# Side-chain requirements for an antibody Fv against a HicB family antitoxin

This site on the type II toxin-antitoxin HicB family antitoxin of *Tautonia sociabilis* poses a problem of mixed chemistry. One binder must accommodate exposed aromatic rings, a strand of alternating charges, and an acidic loop beside nonpolar side chains.

Target sequence: MSGAAELYWNERRVAFVEDVSCEDFPWAAGRLTAFSATSELREALEWLARMAEADELEDPPFDVTLLEGWRLQSADGREREVSPPLIDFEANTAKWR

Starting Fv: VH: EVQLVESGGGLVQPGGSLRLSCAASGFTVDSLEMHWVRQAPGKGLEWVASIHDFFDYTSYADSVKGRFTISADTSKNTAYLQMNSLRAEDTAVYYCARIAYILPYILFAYWGQGTLVTVSS VL: DIQMTQSPSSLSASVGDRVTITCRASQSIKKYLAWYQQKPGKAPKLLIYSVRLLQSGVPSRFSGSRSGTDFTLTISSLQPEDFATYYCQQTYADSEDFGTFGQGTKVEIK

Co-folded model of the target and the binder:
Amino acid sequence: MSGAAELYWNERRVAFVEDVSCEDFPWAAGRLTAFSATSELREALEWLARMAEADELEDPPFDVTLLEGWRLQSADGREREVSPPLIDFEANTAKWR
Amino acid sequence: EVQLVESGGGLVQPGGSLRLSCAASGFTVDSLEMHWVRQAPGKGLEWVASIHDFFDYTSYADSVKGRFTISADTSKNTAYLQMNSLRAEDTAVYYCARIAYILPYILFAYWGQGTLVTVSS
Amino acid sequence: DIQMTQSPSSLSASVGDRVTITCRASQSIKKYLAWYQQKPGKAPKLLIYSVRLLQSGVPSRFSGSRSGTDFTLTISSLQPEDFATYYCQQTYADSEDFGTFGQGTKVEIK
């Protein structure tokens, strides 16, 4: 069975995660469905995605602590703290550590 | 408040063994990620070993591979470093450290106070 | 393997001085650079990450900058509590070695 999970920001579910893989330690990856976030959180995640590939830091237009509080709940009910996800909004995929 | 407390350091002869513990508190996890970083007297910081229990993953610096084993007991929120075949160059203060999940970077934001291991004849 | 080389290995300064410490990476590490402060008998403390982002609670007299593979930590006006050893660290998440540190720079009272 492919890995399924739920992605939480603080106490809010942000997405369901399908096809979870852990082949590229320390990274896990999966496909997001039912993504739901405030415009503020979405903007922070877009900034983060740009910074993953950027050579230079772009000043965050938000308090970086907005990106804290990410947890992943596996199908078996186990939860772990994870990094803020790097989201490809065109492919609806994410990776995190 | 996140707290990390190392224990198990001491004086040991070359070729001997010690087991270090890192007891963590102030957070709750279903799997434990923890790191050991050491500092020889008057020297800099050297990463030693890492465990990420969720991935069943361990990693070691080349200088300790085959001699040291990192493990965790997530139910006790504790990581361990089993050190075998100790050498004089293993003499150091051993810190446990935890990554802050602020950004997807290796940022050691939480540290214990350290435990001293002295290897001498 | 990425090596991080700090300079100077030590310096003497007075309260109020502007202090500059450099760290050179042996190859590009982009913006994946952090700075730590360590006082005698204490564990290291994270100061700066991503070259110039200050950790919470770190005074604004600390700043970081980059030129290529050369990174700089600056203390604009040295305070008594700033006499310590400073370490840089490459923070790239895909590395199997979890923390390539520089060898440290000791800032001493003149």

Numbering is sequential along each chain. Binder residues carry the prefix VH or VL, and unprefixed residues belong to the target. All interfaces are modelled, and their effects on binding are computed rather than measured.

Initially, VH H52, VH F55 and VH Y57 surround F25, while VH Y101 lies along E81 to S83. VL R52 and VL R66 form salt bridges with the acidic loop spanning D55 to D59. Each variant is built from, and compared with, the best design so far, called the baseline.

1. Introducing VH S31D + VL S28R + VL L53K gives a large decline in predicted binding. VH D31 forms a salt bridge with R80, and VL R28 another with D55, but VL K53 abandons the leucine's packing against L57 and P60. That nonpolar contact may be worth more than both ion pairs, although the three effects cannot be separated.

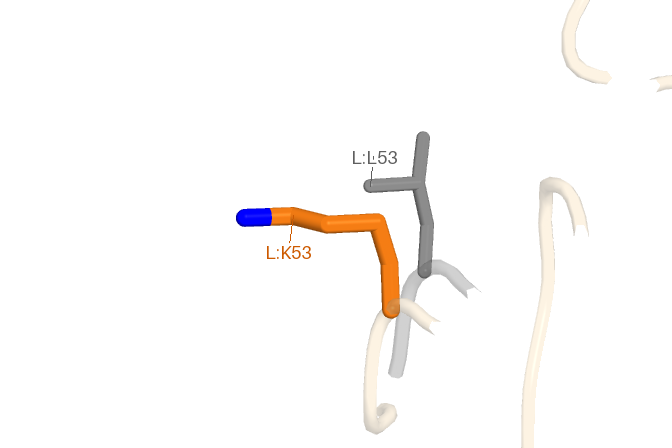
VL L53K, with the old binder laid onto the new pose, the old side chain gray and the new orange; target residues, blue in close-ups, are too distant to appear. Here and below, any dashes link polar atoms that lie close in one sampled model; the text counts only contacts that most of the models share.

2. The modelled interaction of the VL Y49T variant loses strength against the baseline. This framework tyrosine only grazes V64, which threonine no longer reaches. VH P104 also leaves W27 and R97, suggesting that the ring helps position the binding loops.

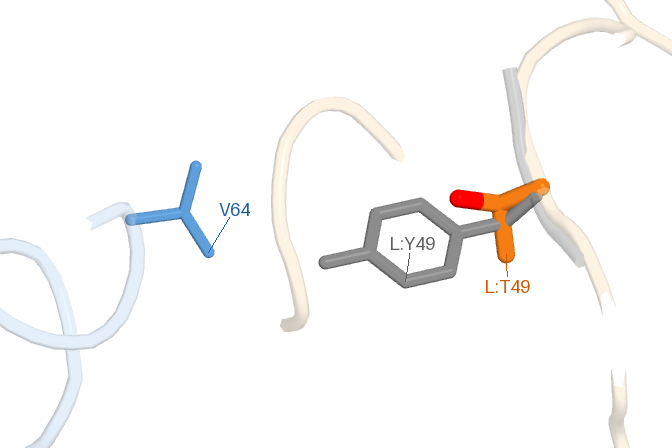
VL Y49T with target V64.

3. In the predictions, VH F55Y + VH I99L + VL A93S appears to compromise binding severely. VH Y55 retains C22, F25 and R80, adding contact with A28 and a hydrogen bond to W96. VL S93 loses the alanine's packing against W27 and R97, while VH 99 has no lasting target contact in either form. The cost may lie in the lost packing or within the antibody.

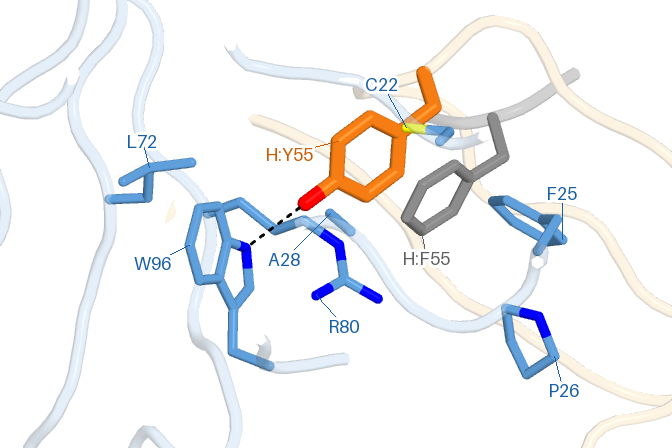
VH F55Y among target C22, F25, A28, R80 and W96.

4. VL Y92P, within CDR-L3, has a neutral influence on predicted binding. Tyrosine makes no persistent target contact here, and proline merely brushes R97. Contacts from VL K30 and VL K31 to D55 lapse without evident cost. The mutation is not retained.

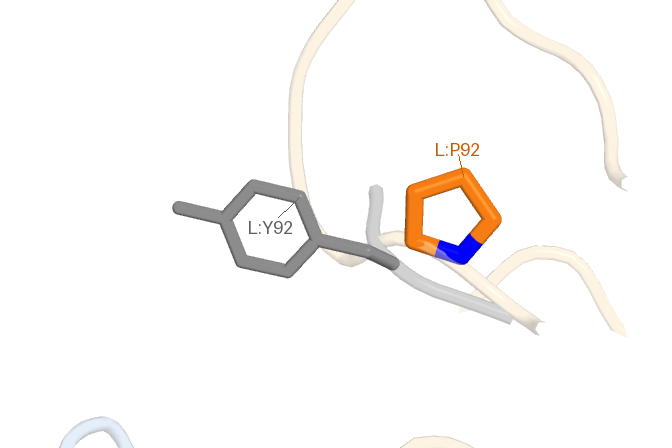
VL Y92P, with no target residue near enough to draw.

5. VH S31P + VL Y49I + VL D94F signals a possible large loss of computed affinity. VL D94 packs against and hydrogen-bonds to W27, whereas phenylalanine, lacking a polar group, rests against R97. The other mutations remove marginal contacts with R80 and V64. The pose shifts and VH D30 leaves R78 and E79, so the disturbance extends beyond the mutated sites.

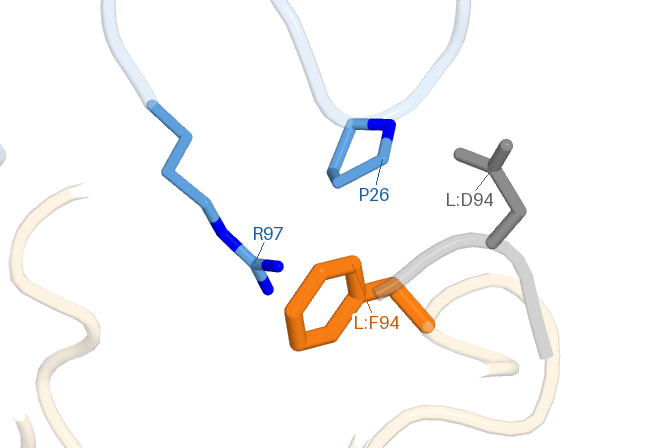
VL D94F with target P26 and R97, the old binder laid onto the new pose.

6. Built from the baseline, VH L103I + VL Y32Q + VL R52G is predicted to be much the weaker binder. VH I103 firms up loose contacts with W47 and L48, but VL Q32 loses the tyrosine's light touch on M51 and A52. Glycine at VL 52 removes the D59 salt bridge, along with packing and hydrogen bonding to L57, plausibly the greatest cost.

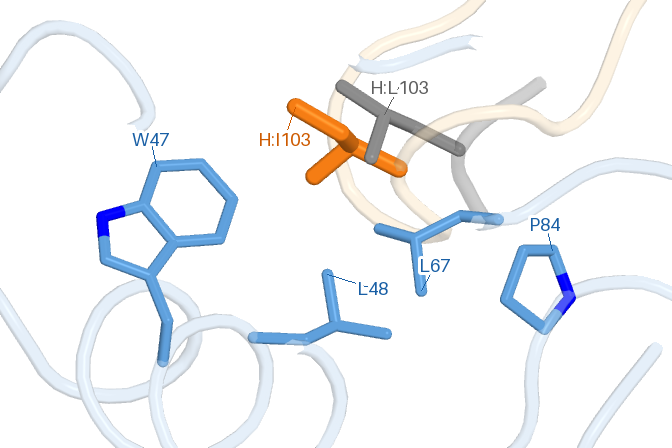
VH L103I beside target W47, L48, L67 and P84.

7. Introducing VH E33D + VH R98F + VL S50N produces a steep decline in predicted binding. In the baseline, VH R98 pairs with E81, VL S50 meets L57, and VH E33 has no stable target partner. Phenylalanine cannot replace that salt bridge, but the variant cannot be placed reliably, so its contacts offer no explanation.

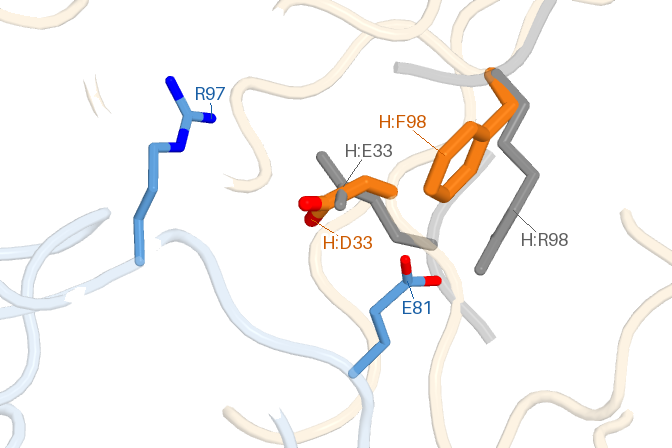
VH E33D + VH R98F with target E81 and R97, the variant laid onto the earlier pose.

8. The modelled interaction of VH H52M + VH Y101H + VL K30Y loses considerable strength against the baseline. Each replacement keeps its partners: F25, the E81 to S83 stretch, and D55, respectively. VH H101 even adds a hydrogen bond to the S83 backbone. Only a backbone bond between VL K31 and D55 disappears, leaving the size of the decline unexplained.

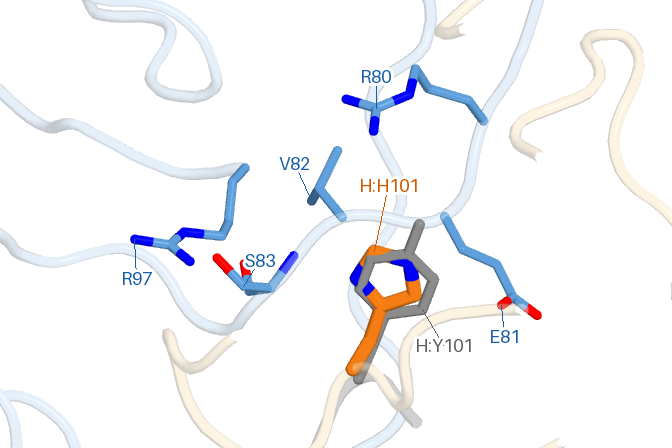
VH Y101H alongside target R80 to S83 and R97.

9. By computation, VH E33D + VH Y57T + VH Y101A appears to compromise binding greatly. VH T57 still meets F25 and VH D33 just reaches R80, but VH A101 only skims the surface that tyrosine covers. VH F54 and VH F55 also lose R78 and R80, respectively. Removal of the broad ring at VH 101 is a likely contributor, though not isolated here.

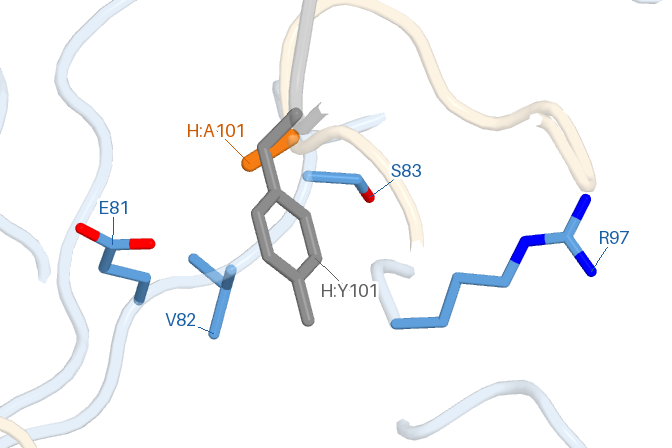
VH Y101A with target E81, V82, S83 and R97.

10. VH Y57L + VH Y101I + VH L103I, within the binding loops, disfavors predicted binding. VH L57 keeps F25 and adds C22, VH I101 trades V82 for P84, and VH I103 settles against W47. However, VH D30 releases R78 and E79, and VH F55 leaves F25. The aliphatic replacements may fit locally at the expense of the wider interface.

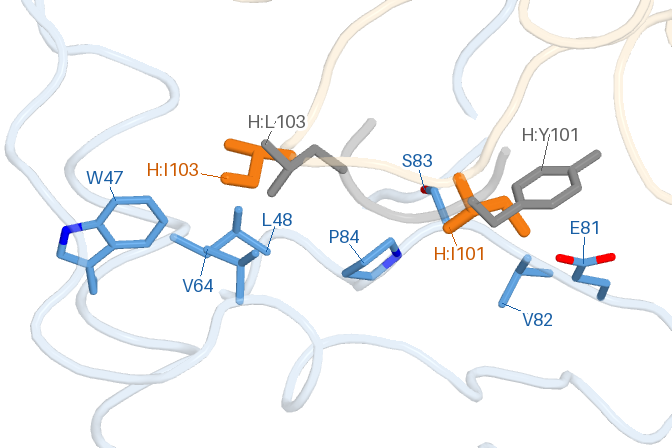
VH Y101I + VH L103I with target W47, L48, V64 and E81 to P84.

11. VL Y32I signals a possible loss of computed affinity. The tyrosine's faint contacts with M51 and A52 vanish, and neighboring VL K30 and VL K31 lose their packing against D55 and M51, respectively. As at VL 49, a ring with little direct contact may support the residues around it.

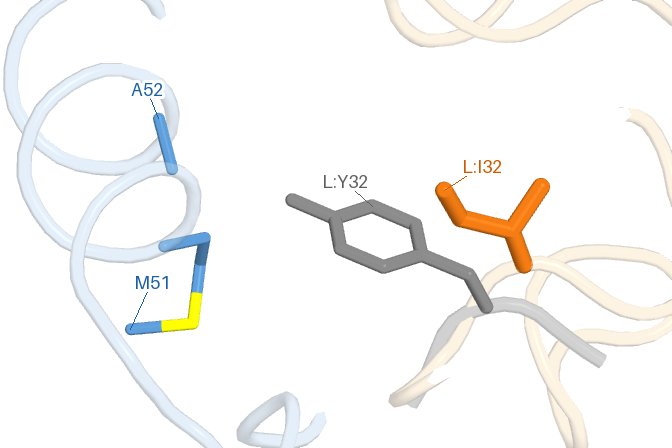
VL Y32I beside target M51 and A52.

12. Derived from the baseline, VH Y57W + VH L103Y + VH I106F is the weaker binder in the model. VH W57 retains F25, and VH F106 tightens a marginal contact with R97. VH Y103 replaces diffuse contacts with packing against L48 and M51 and a hydrogen bond to the M51 backbone. Yet VH P104 loses W27 and R97, so the added bulk may displace CDR-H3.

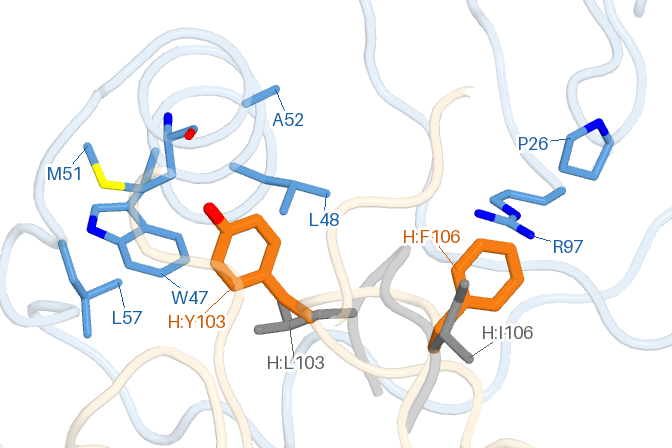
VH L103Y + VH I106F among target residues including L48, M51 and R97.

13. Introducing VH Y101D brings a large decline in predicted binding. Packing along E81, V82 and S83 gives way to a carboxylate close to that of E81. This single mutation establishes the position's importance in the model, probably through both lost surface coverage and charge repulsion.

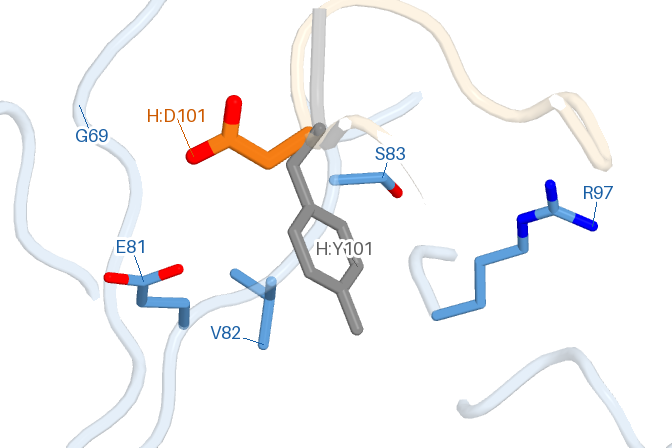
VH Y101D with target G69, E81, V82, S83 and R97.

14. The modelled interaction of the VH Y105D variant gains strength, and it becomes the baseline. Both tyrosine and aspartate only graze R97, while elsewhere VH I102 gains E68 and VH P104 loses R97. Longer-range attraction between aspartate and R97 is plausible, but no salt bridge appears and the contacts do not settle the cause.

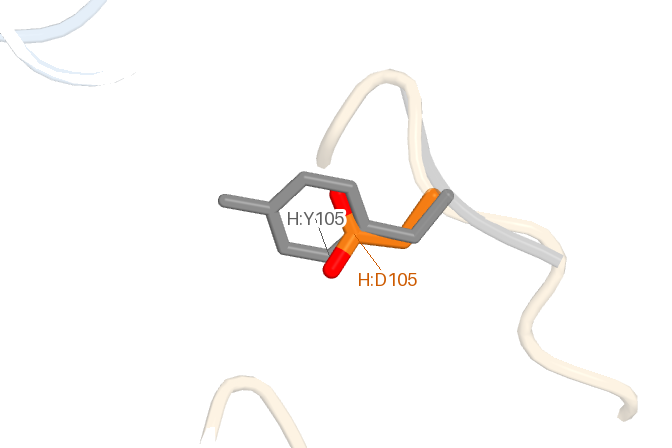
VH Y105D, with no target residue within drawing distance.

15. In the predictions, VL K30R appears to be neutral. Lysine now sits loosely beside E53, A54 and D55, whereas arginine packs against D55 and hydrogen-bonds to the A52 backbone. The charge is conserved, and separation of VL S50 from L57 may offset the closer fit. Lysine is kept.

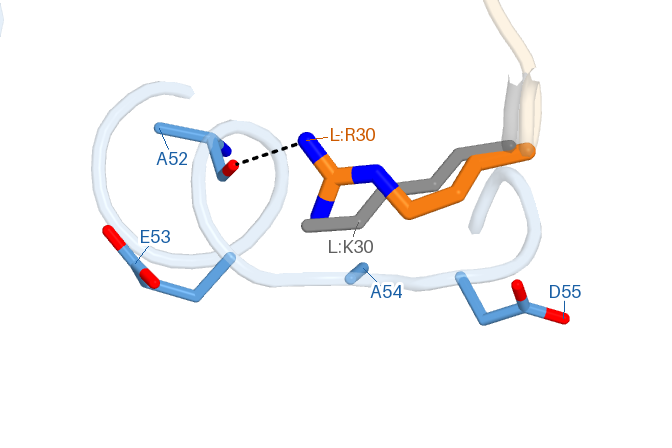
VL K30R beside target A52, E53, A54 and D55.

16. VH D30N + VH F55Y + VL A93G, spread over three loops, favors predicted binding, and all three mutations join the baseline. VH N30 keeps contact with R78 and a hydrogen bond to the E79 backbone, adding one to that of G77; an amide can donate where a carboxylate cannot. VH Y55 again gains A28 and the W96 hydrogen bond. VL G93, like the alanine in this background, makes only glancing contacts, while VH V29 gains R71, E79 and E81. Since VH F55Y also occurs in variant 3, its extra bond does not by itself ensure improvement.

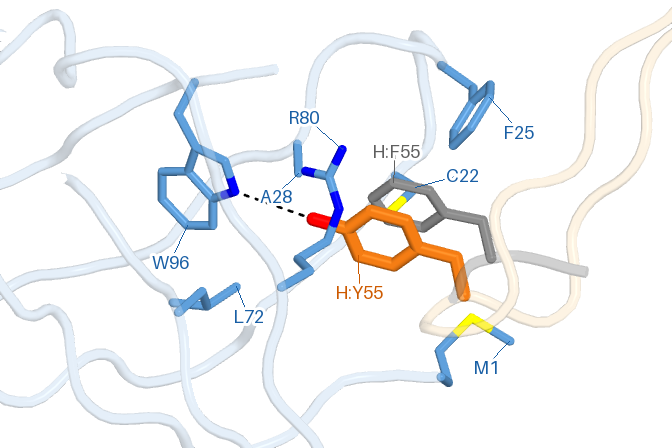
VH F55Y surrounded by target C22, F25, A28, L72, R80 and W96.

17. VL G93R signals a possible loss of computed affinity. Unlike glycine, arginine forms a salt bridge with D24 and packs against W27, but it also approaches the like-charged K95 of the target. VL Y92 loses W27, and VL S95 loses both packing and a backbone hydrogen bond with F25. Repulsion and bulk may together unseat CDR-L3.

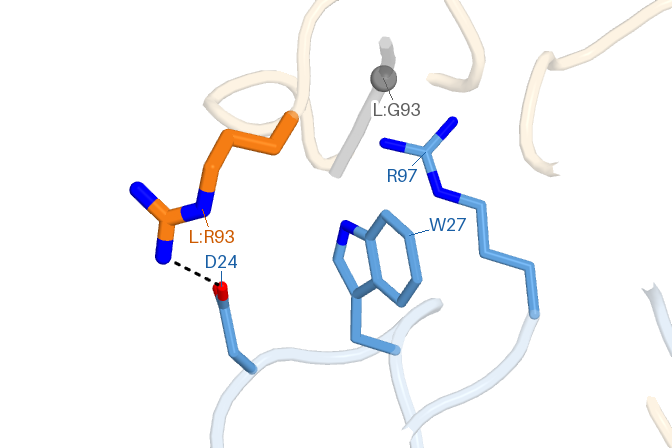
VL G93R with target D24, W27 and R97, the old binder laid onto the new pose.

18. Built from the baseline, VH Y101W is predicted to be neither stronger nor weaker. Tryptophan preserves packing against E81, V82, S83 and R97 without the tyrosine's hydrogen bond to R80, and VH P104 gains contacts with R97. A large aromatic face therefore seems more important than the hydroxyl. Tyrosine is retained.

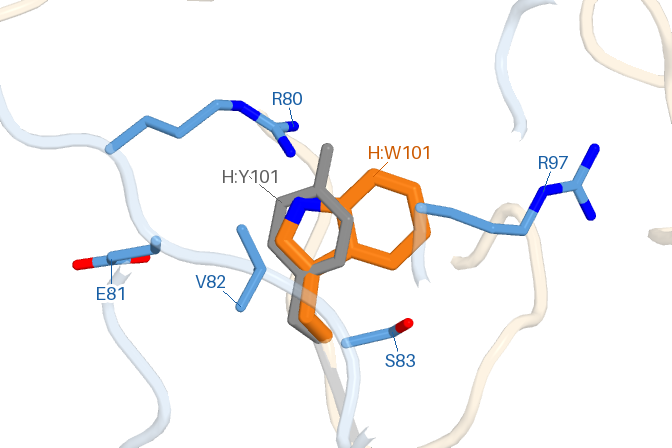
VH Y101W alongside target R80 to S83 and R97.

The best design overall carries VH D30N + VH F55Y + VH Y105D + VL A93G. It is predicted to bind better than the starting Fv, and its interface is modelled with confidence.

Final sequence: VH: EVQLVESGGGLVQPGGSLRLSCAASGFTVNSLEMHWVRQAPGKGLEWVASIHDFYDYTSYADSVKGRFTISADTSKNTAYLQMNSLRAEDTAVYYCARIAYILPDILFAYWGQGTLVTVSS VL: DIQMTQSPSSLSASVGDRVTITCRASQSIKKYLAWYQQKPGKAPKLLIYSVRLLQSGVPSRFSGSRSGTDFTLTISSLQPEDFATYYCQQTYGDSEDFGTFGQGTKVEIK

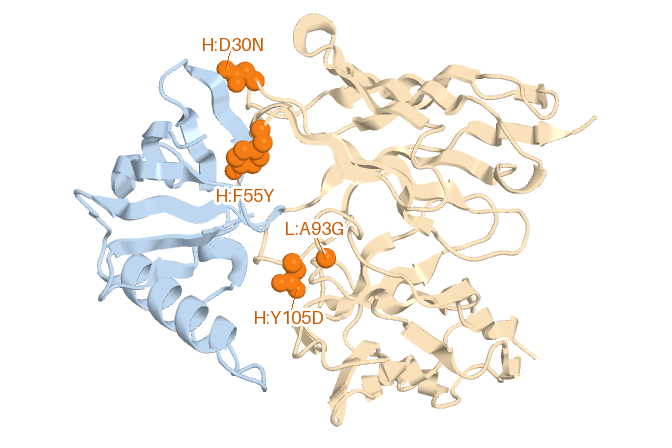
The final complex, with the target pale blue, the binder pale orange and side chains differing from the start as orange spheres.

Along the target's charged strand, the predictions favor a large aromatic residue, tyrosine or tryptophan, at VH 101 to cover E81 to S83. In the best model, VH V29 and VH F54 add packing, and VH N30 and VH S31 hydrogen-bond to the backbone. VH D56, VH E33 and VH R98 supply the complementary charges for R78, R80 and E81, respectively.

Around F25 and W27, the favored arrangement uses rings at VH 52, VH 55, VH 57 and VL 98, with VH P104, VL Y92 and VL S95 alongside. At the acidic loop, it retains arginines at VL 52 and VL 66 and a nonpolar VL L53 against L57. Aspartate at VH 105 is the only gain traced to a single mutation; VH N30, VH Y55 and VL G93 are supported as a set.

The predictions argue against aspartate at VH 101, arginine at VL 93, and smaller replacements for the tyrosines at VL 32 and VL 49. They also discourage adding a salt bridge or bulk where it costs neighboring residues their hold on the target.